Side-chain changes in a minibinder against a Lactobacillaceae TetR regulator

The target is the transcriptional regulator TetR C-terminal Firmicutes type domain-containing protein from Lactobacillaceae.

Target sequence: MRNELITLKTKRDFSAALKKLMITQPLTTITVRQLLALTDKSRPTFYYHFADLEALIKWTVQDEVLSILEQTPTYANWDDDIYRLLQYFDANQSLGHAFYASLDLVQLNQVFREPLTQIVMKYITAVIADNQLCVRQADQDFIARLFTGGFVGILFDWLADDQQEAPEIIREKLRRTQNDIIVYALKNASY

Starting binder sequence: MTKVEKHKAKYKKYKKRFEELEKKAEEVIKSSKDELGVKIIKFLILSSKFYLRLLKAAFKNSKRFNSILFDLSSALSYLDSMIDFLRRQ

Folding the sequences together gives this model.
Amino acid sequence: MRNELITLKTKRDFSAALKKLMITQPLTTITVRQLLALTDKSRPTFYYHFADLEALIKWTVQDEVLSILEQTPTYANWDDDIYRLLQYFDANQSLGHAFYASLDLVQLNQVFREPLTQIVMKYITAVIADNQLCVRQADQDFIARLFTGGFVGILFDWLADDQQEAPEIIREKLRRTQNDIIVYALKNASY
Amino acid sequence: MTKVEKHKAKYKKYKKRFEELEKKAEEVIKSSKDELGVKIIKFLILSSKFYLRLLKAAFKNSKRFNSILFDLSSALSYLDSMIDFLRRQ
């Protein structure tokens, strides 16, 4: 058995304990001692995997985002994947608040940029295939970077605004204002 | 100049360029008949604002700063081109 599989299970055990404690108390009050009690693991085991509670929070959010993407490998629905991400944070507002409060803007971007780029690239690939376009890889990468930045910004502004808008409203705004713009950009870059 | 001072100077330069392009974009958004082109301009403004926030947060890290600067520079160049394109319609 690889150390990676053992490590992942241990990290997810701590992540599950964190999420359980967050149901009943503010993140700022959660302690490593509470996590150890719930997981029946040693303090050296915790610090082997995480430098502190903030590191566990960051890892927890990133693991949840990746799990959402693994469930939705559909090629044509970039807004469906974003919608599920919004629904996740809407159902887990304490985690969203804790994540936003605990991480600086660059760290937040690192968590979301890669998954959102994967969503955008899957959509770009589907649009190219469906419309039989010829677009250079450099232009595809450029378009992906441009649109990923905007989508990450929308998510961050929503988190900063205490998640006041319902995920359904944000999805509809994205459909009205941003649908077809990736198609338009790809067709203009086609040769 | 120190590394941070150089980064702050670049940030101010690109912020000023963004503000100039945002003003030009406002005129084109009001007058253009190209609804998809206008949507792209609005999205590039949103993206550019986000990259400026990231750039400001990255003054102490040259690798991250330069990567973000590349993305911002690309967004501003495309915004400028789209504004010119819509003006000539």
């Amino acid at each position: 058995m690889r150390n990676e599989l053992i490590t992942l299970k241990t990290k997810r055990d701590f992540s599950a304990a964190l999420k359980k404690l967050m149901i009943t108390q503010p993140l700022t009050t959660i302690t490593v001692r509470q996590l150890l009690a719930l997981t029946d693991k040693s303090r050296p085991t915790f610090y082997y995997h995480f430098a502190d509670l903030e590191a566990l929070i960051k890892w927890t959010v990133q693991d949840e985002v990746l799990s959402i993407l693994e469930q939705t490998p559909t090629y044509a629905n970039w807004d469906d994947d974003i919608y599920r991400l919004l629904q996740y944070f809407d159902a887990n507002q304490s985690l969203g608040h804790a994540f936003y409060a605990s991480l600086d803007l660059v760290q937040l971007n690192q968590v979301f940029r890669e998954p959102l780029t994967q969503i955008v690239m899957k959509y770009i690939t589907a649009v190219i295939a469906d419309n039989q376009l010829c677009v250079r890889q450099a232009d595809q990468d450029f378009i992906a970077r441009l649109f990923t930045g905007g989508f990450v910004g929308i998510l961050f502004d929503w988190l900063a605004d205490d998640q006041q808008e319902a995920p359904e409203i944000i999805r509809e705004k994205l459909r009205r204002t941003q649908n077809d713009i990736i198609v338009y950009a790809l067709k203009n870059a086609s040769y | 100049m120190t590394k941070v001072e150089k980064h702050k100077a670049k940030y101010k330069k690109y912020k000023k360029r963004f503000e100039e392009l945002e003003k030009k974009a406002e005129e084109v958004i009001k007058s253009s008949k190209d609804e998809l082109g206008v949507k792209i301009i609005k999205f590039l403004i949103l993206s550019s604002k986000f990259y400026l926030r990231l750039l400001k947060a990255a003054f102490k890290n040259s690798k991250r700063f330069n990567s973000i600067l590349f993305d911002l520079s690309s967004a501003l160049s495309y915004l400028d081109s789209m504004i010119d394109f819509l003006r000539r319609q």

None of these binders has been made or assayed, and all structures and binding effects are predictions.

The first variant, S47N/D71F, gives a large predicted loss against the starting design. In that design, binder Ser47 hydrogen bonds to the backbone of target Leu146 and Gly150, and binder Asp71 forms salt bridges with target Arg113 and Arg145. The variant has no reliable bound structure. Asparagine may crowd the target backbone, and phenylalanine cannot pair with the arginines' charge, but their effects are not separated. The start remains the running best.

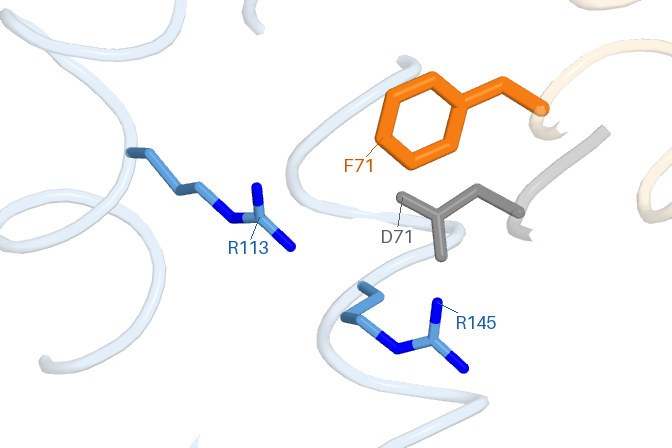
D71F beside target Arg113 and Arg145, with the old side chain in gray, the new one in orange and target residues in blue. In every panel, a dashed line is a polar contact in that particular model; the text counts only contacts that most of the models share.

G37N/Y51E leaves predicted binding about the same. Binder Asn37 hydrogen bonds to target Tyr184, which glycine only grazed. Binder Glu51 exchanges tyrosine's contact with target Gly149 and its bond to the Arg145 backbone for a salt bridge to target Arg113. Binder Asp34 and Ser47 also lose hydrogen bonds, so gains and losses may cancel. Neither change is kept.

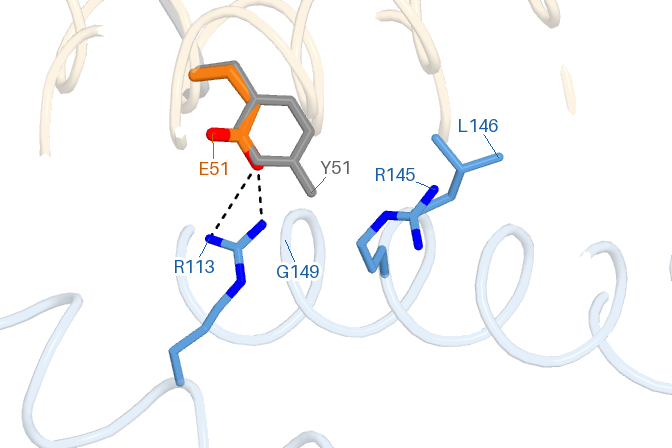
Y51E with target Arg113, Arg145, Leu146 and Gly149.

For I40R/F70Q, the predicted effect is strongly negative. Binder Ile40 normally rests against target Ile181 and Tyr184, whereas binder Phe70 only brushes target Arg145. The variant cannot be placed with confidence. A charged arginine plausibly suits that nonpolar patch poorly, although the glutamine may contribute.

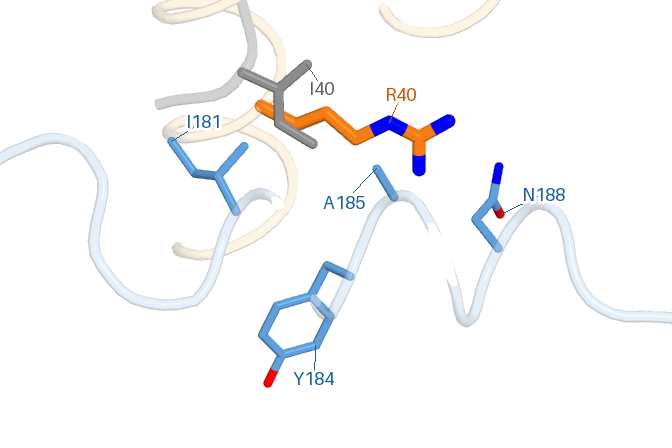
I40R with target Ile181, Tyr184, Ala185 and Asn188.

L44Y/A75N is expected to be a much weaker binder than the running best. Binder Leu44 lies against target Leu146, which binder Ala75 just reaches. Both replacements are larger and more polar and may crowd this leucine, though there is no dependable model of the variant complex to show it.

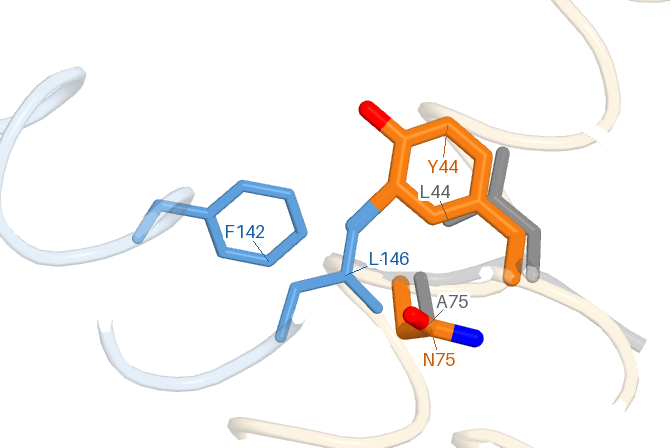
L44Y/A75N near target Phe142 and Leu146.

K39Y/F43L underperforms by a wide margin in silico. In the running best, binder Lys39 runs along target Thr177 and Ile181, and binder Phe43 sits among target Phe147, Gly150, Phe151, Gln178 and Ile181. The new contacts are uncertain, but leucine may fill this largely nonpolar site less completely than the ring does.

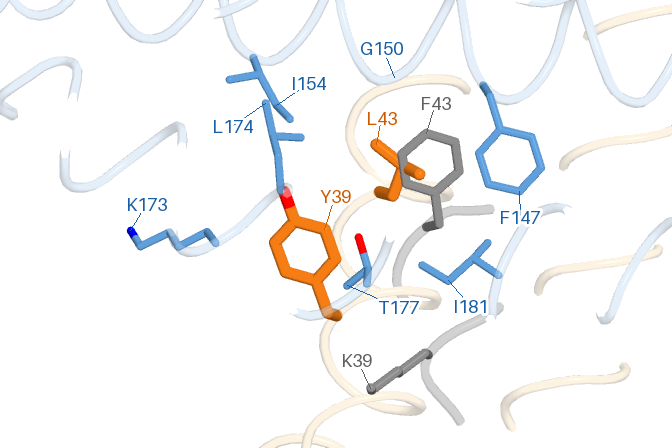
K39Y/F43L with target Phe147, Gly150, Thr177 and Ile181.

A large predicted loss follows from G37I/Y51I. Isoleucine adds branched bulk where binder Gly37 approaches target Tyr184, and cannot reproduce the bond from binder Tyr51 to the backbone of target Arg145. No trustworthy complex emerges. Since G37N/Y51E is tolerated, the trouble may lie in isoleucine's shape or its inability to offer a substitute polar contact.

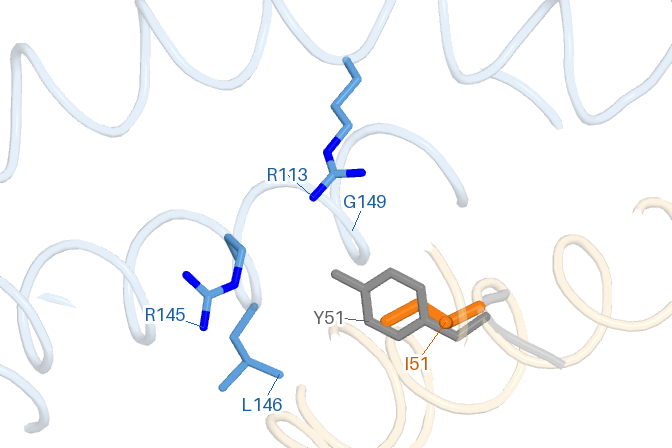
Y51I with target Arg113, Arg145, Leu146 and Gly149.

The predicted effect of F43V/Y51Q is strongly negative, and its binding mode is unresolved. Valine is probably too short to replace binder Phe43 against target Phe147 and Ile181. Glutamine at binder position 51 also lacks the charge that lets glutamate pair with target Arg113, so either change could matter.

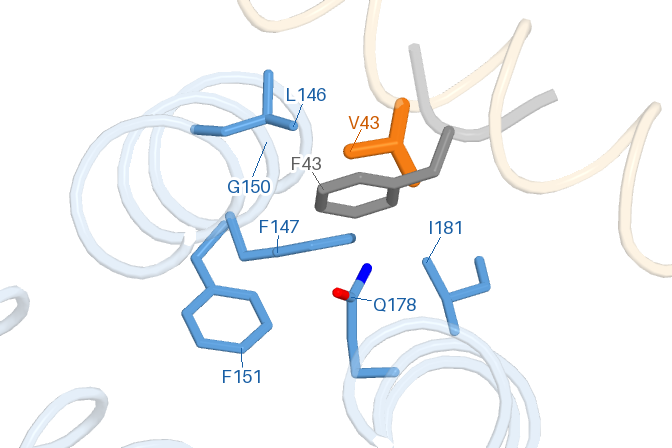
F43V among target Phe147, Gly150, Phe151, Gln178 and Ile181.

K39R/L46V is expected to be a weaker binder. Arginine preserves the charge of binder Lys39 near target Thr177 and Ile181, while valine shortens binder Leu46, which contacts target Gly150 and Ile154. Reduced reach and valine's lower helix propensity are possible causes, but the variant's placement is too uncertain to tell.

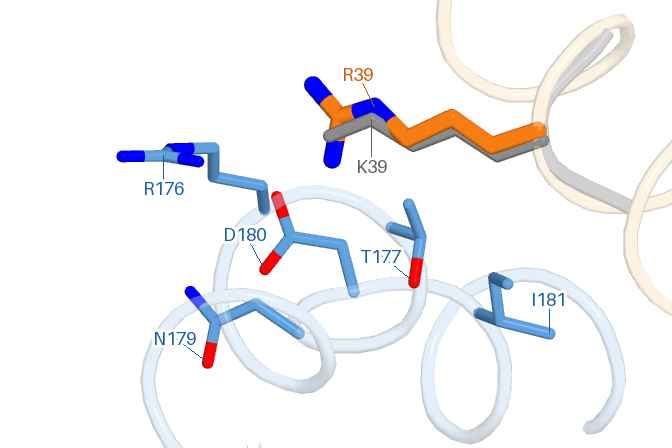
K39R near target Arg176, Thr177, Asp180 and Ile181.

K39T/F43Q falls far below the running best in silico, with no credible bound arrangement. Threonine shortens the binder side chain beside target Thr177, and glutamine puts a polar amide where binder Phe43 meets target Phe147 and Phe151. Loss of that ring, shared with K39Y/F43L and F43V/Y51Q, is the likelier cause.

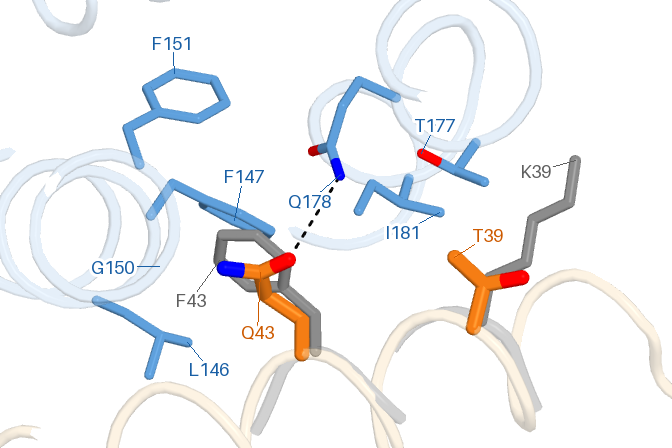
K39T/F43Q with target Phe147, Phe151, Thr177, Gln178 and Ile181.

L46F/S47V gives a large predicted gain. Binder Phe46 retains leucine's contacts with target Gly150 and Ile154 and extends to Gly153. Glycines leave a helix surface exposed, which probably suits a flat ring. Binder Val47 gives up serine's hydrogen bonds and only skims target Leu146 and Gly150. Elsewhere, binder Phe43 reaches target Leu146 and binder Phe70 settles against target Arg145, while binder Asp34 loses its bond to target Tyr184. Better nonpolar coverage may outweigh the lost bonds, though neither change can be credited alone. This variant becomes the running best.

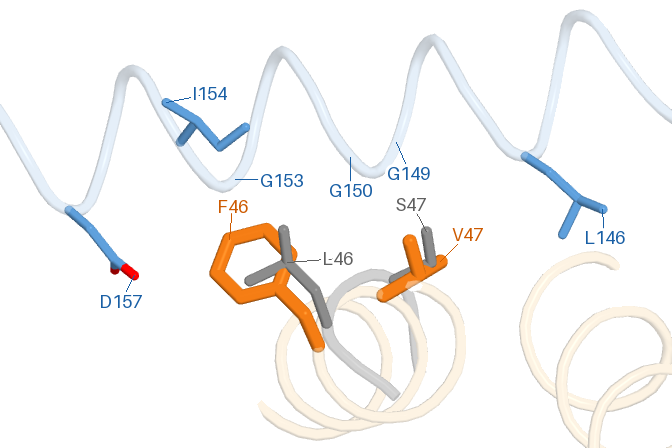
L46F/S47V with target Leu146, Gly149, Gly150, Gly153 and Ile154.

On this new background, F43D/R53H is expected to be a far weaker binder. Aspartate introduces a charge where binder Phe43 meets target Leu146, Phe147 and Ile181. Histidine, shorter and mostly neutral, is unlikely to preserve the salt bridge from binder Arg53 to target Asp157. Both explanations are inferences, as the variant has no reliable pose of its own.

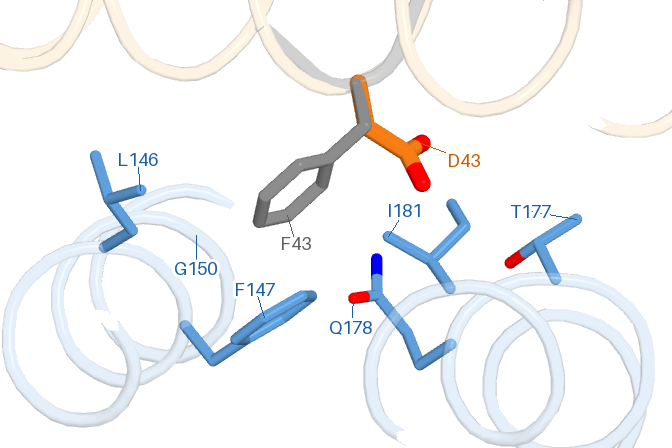
F43D laid onto the earlier design's pose, with target Leu146, Phe147, Gln178 and Ile181.

D71F/F85I underperforms severely in silico. Binder Phe71 leans on target Arg145, but aspartate's salt bridges to target Arg113 and Arg145 are gone. Binder Ile85 drops a marginal contact with target Tyr184, and binder Tyr51, Arg64 and Phe70 lose contacts too. D71F also accompanies the large predicted loss with S47N, suggesting that the acid matters, although it is not changed alone.

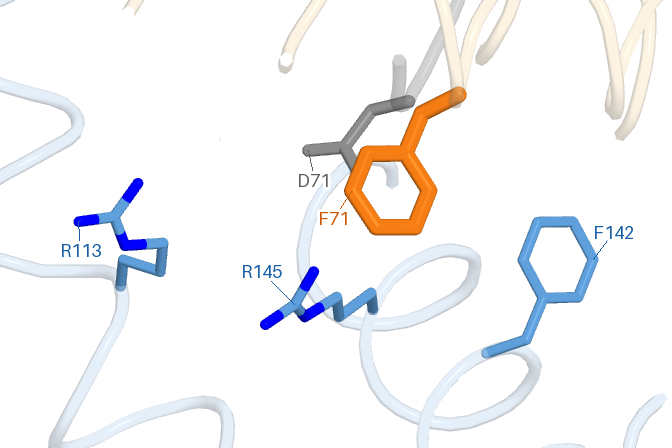
D71F with target Arg113, Phe142 and Arg145.

With L54Y/R64Y, the predicted effect is negative. Binder Tyr54 keeps leucine's contact with target Leu105 but trades target Asn109 for Phe156. Binder Tyr64 stays on target Val106 without reaching Gln110, and binder Phe70 parts from target Arg145. The rigid rings may fit this area less comfortably than the side chains they replace.

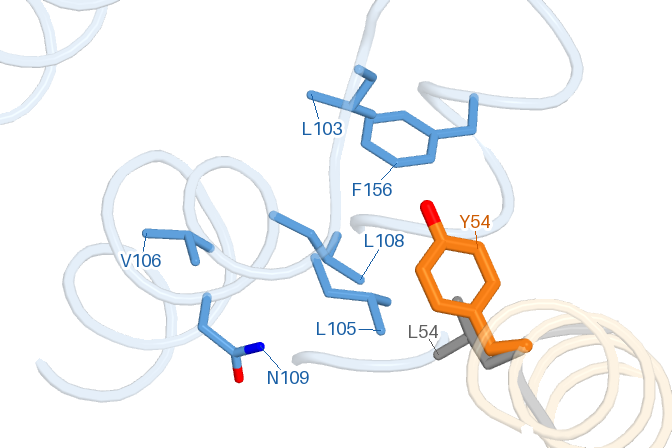
L54Y near target Leu105, Val106, Asn109 and Phe156.

F46Y/F50H brings a predicted loss. Binder Tyr46 adds hydrogen bonds to target Asp157 and the backbone of Gly153 and Ile154, but leaves target Gly150. Binder His50 contacts target Val152, Gly153 and Phe156 as phenylalanine did, without covering Gly149. The new bonds may not repay the cost of burying polar groups on this surface.

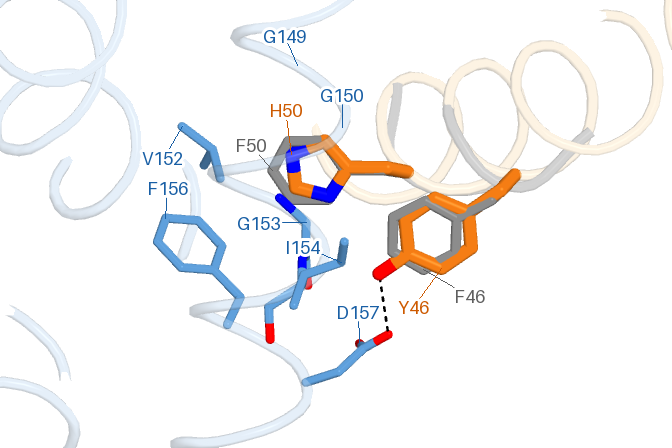
F46Y/F50H with target Val152, Gly153, Ile154, Phe156 and Asp157.

L44I/R64A outperforms the running best in silico. Both positions lose direct contact: binder Ile44 only grazes target Leu146, and binder Ala64 leaves target Gln110 and scarcely reaches Val106. However, binder Val47 now sits against target Leu146, binder Ile40 reaches target Ala185, and binder Asp34 regains its bond to target Tyr184. The pair may let the helices seat more closely. Both changes are carried forward in the new running best.

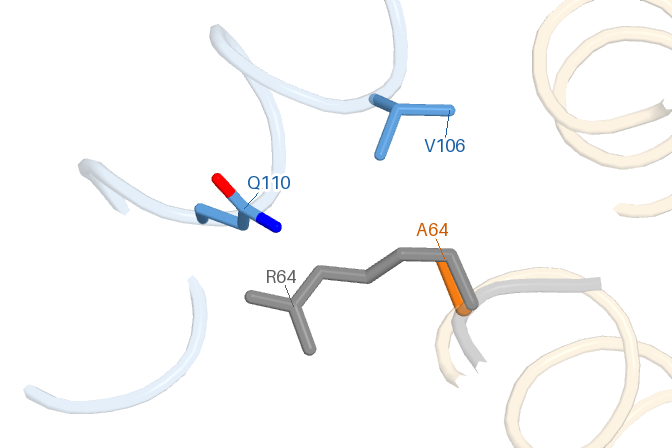
R64A beside target Val106 and Gln110.

The predicted effect of I40L/S74R is neutral. Binder Leu40 holds target Tyr184 but loses Ile181 and Ala185, while binder Arg74 contacts target Phe142 as serine did. Binder Phe70 also leaves target Arg145. The contacts do not explain why these losses are tolerated, and the changes are not kept.

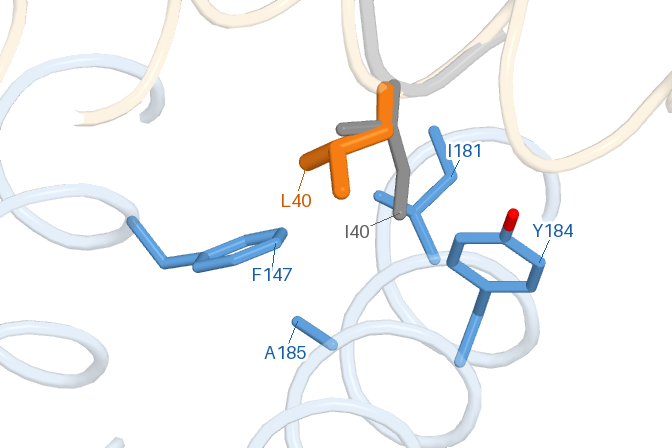
I40L with target Phe147, Ile181, Tyr184 and Ala185.

K39I/A57Y is expected to bind about as well as the running best. Binder Ile39 contacts target Thr177 in addition to Ile181, and binder Tyr57 rests on target Leu105, which alanine only brushed. Binder Ile40 loses target Ala185. Lysine's charge appears dispensable here, but the added contacts bring no evident benefit and the variant is set aside.

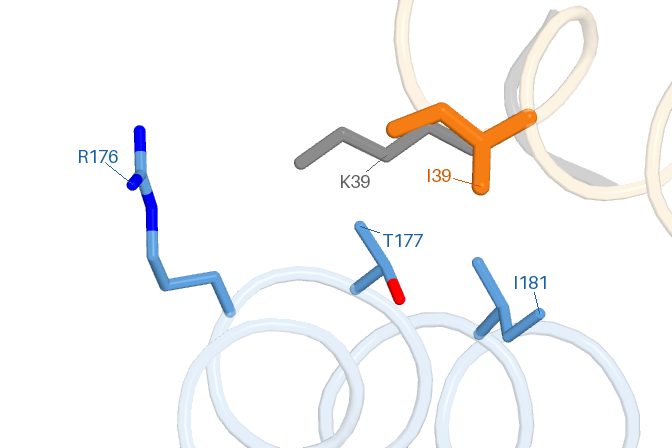
K39I near target Arg176, Thr177 and Ile181.

F50V/Y51E performs on a par with the running best in silico and does not replace it. Binder Val50 keeps target Gly153 but loses Val152 and Phe156, and binder Glu51 again swaps tyrosine's contacts for a salt bridge to target Arg113. Binder Ser74 gains a hydrogen bond to target Arg145, while binder Ile40 loses target Ala185. The polar gains may offset the reduced packing.

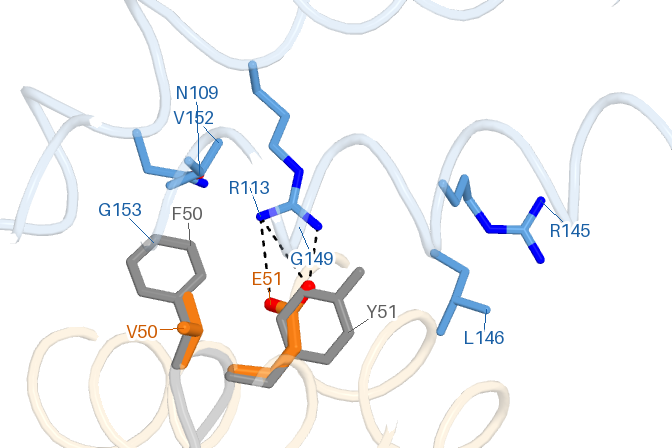
F50V/Y51E with target Arg113, Arg145, Gly149, Val152 and Gly153.

The best design overall carries L44I/L46F/S47V/R64A. It is expected to be a much stronger binder than the start, and its interface is predicted with confidence.

Final binder sequence: MTKVEKHKAKYKKYKKRFEELEKKAEEVIKSSKDELGVKIIKFIIFVSKFYLRLLKAAFKNSKAFNSILFDLSSALSYLDSMIDFLRRQ

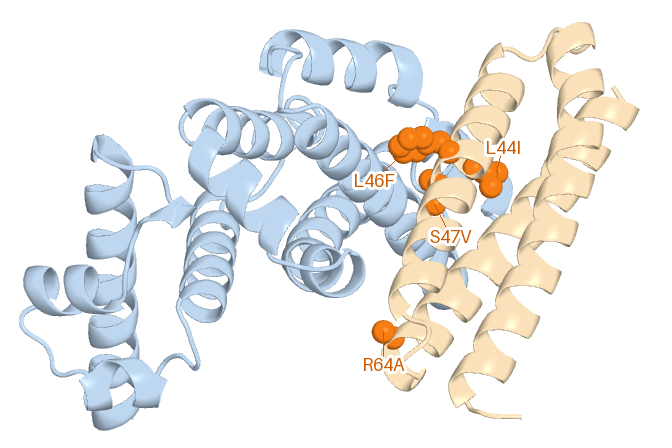
The final complex, with the target in pale blue, the binder in pale orange and side chains that differ from the start as orange spheres.

The predictions favor a binder that lays a nonpolar helix face across the glycine-rich target surface from Leu146 to Ile154. Phenylalanine is preferred at binder position 43, since every variant replacing it shows a large predicted loss, always alongside another change. Binder Phe46 with Val47 gives the largest predicted gain, and Ile44 with Ala64 adds to it. Binder position 40 suits isoleucine or leucine against target Tyr184. In the final model, binder Leu36, Leu54 and Tyr78 extend the packing to target Tyr184, Leu105 and Phe142, respectively.

Around this core, the predictions favor complementary charges, most clearly binder Asp71 facing target Arg113 and Arg145, and less certainly binder Arg53 facing target Asp157. Binder position 51 accepts tyrosine or glutamate, each with a polar partner, and Phe50 can give way to valine when Glu51 is present. Judging from paired changes, the things to avoid are smaller or polar residues at binder position 43, arginine at 40, polar rings at 46 and 50 together, added bulk at 44 and 75 beside target Leu146, tyrosines at binder positions 54 and 64 together, and loss of the acid at 71.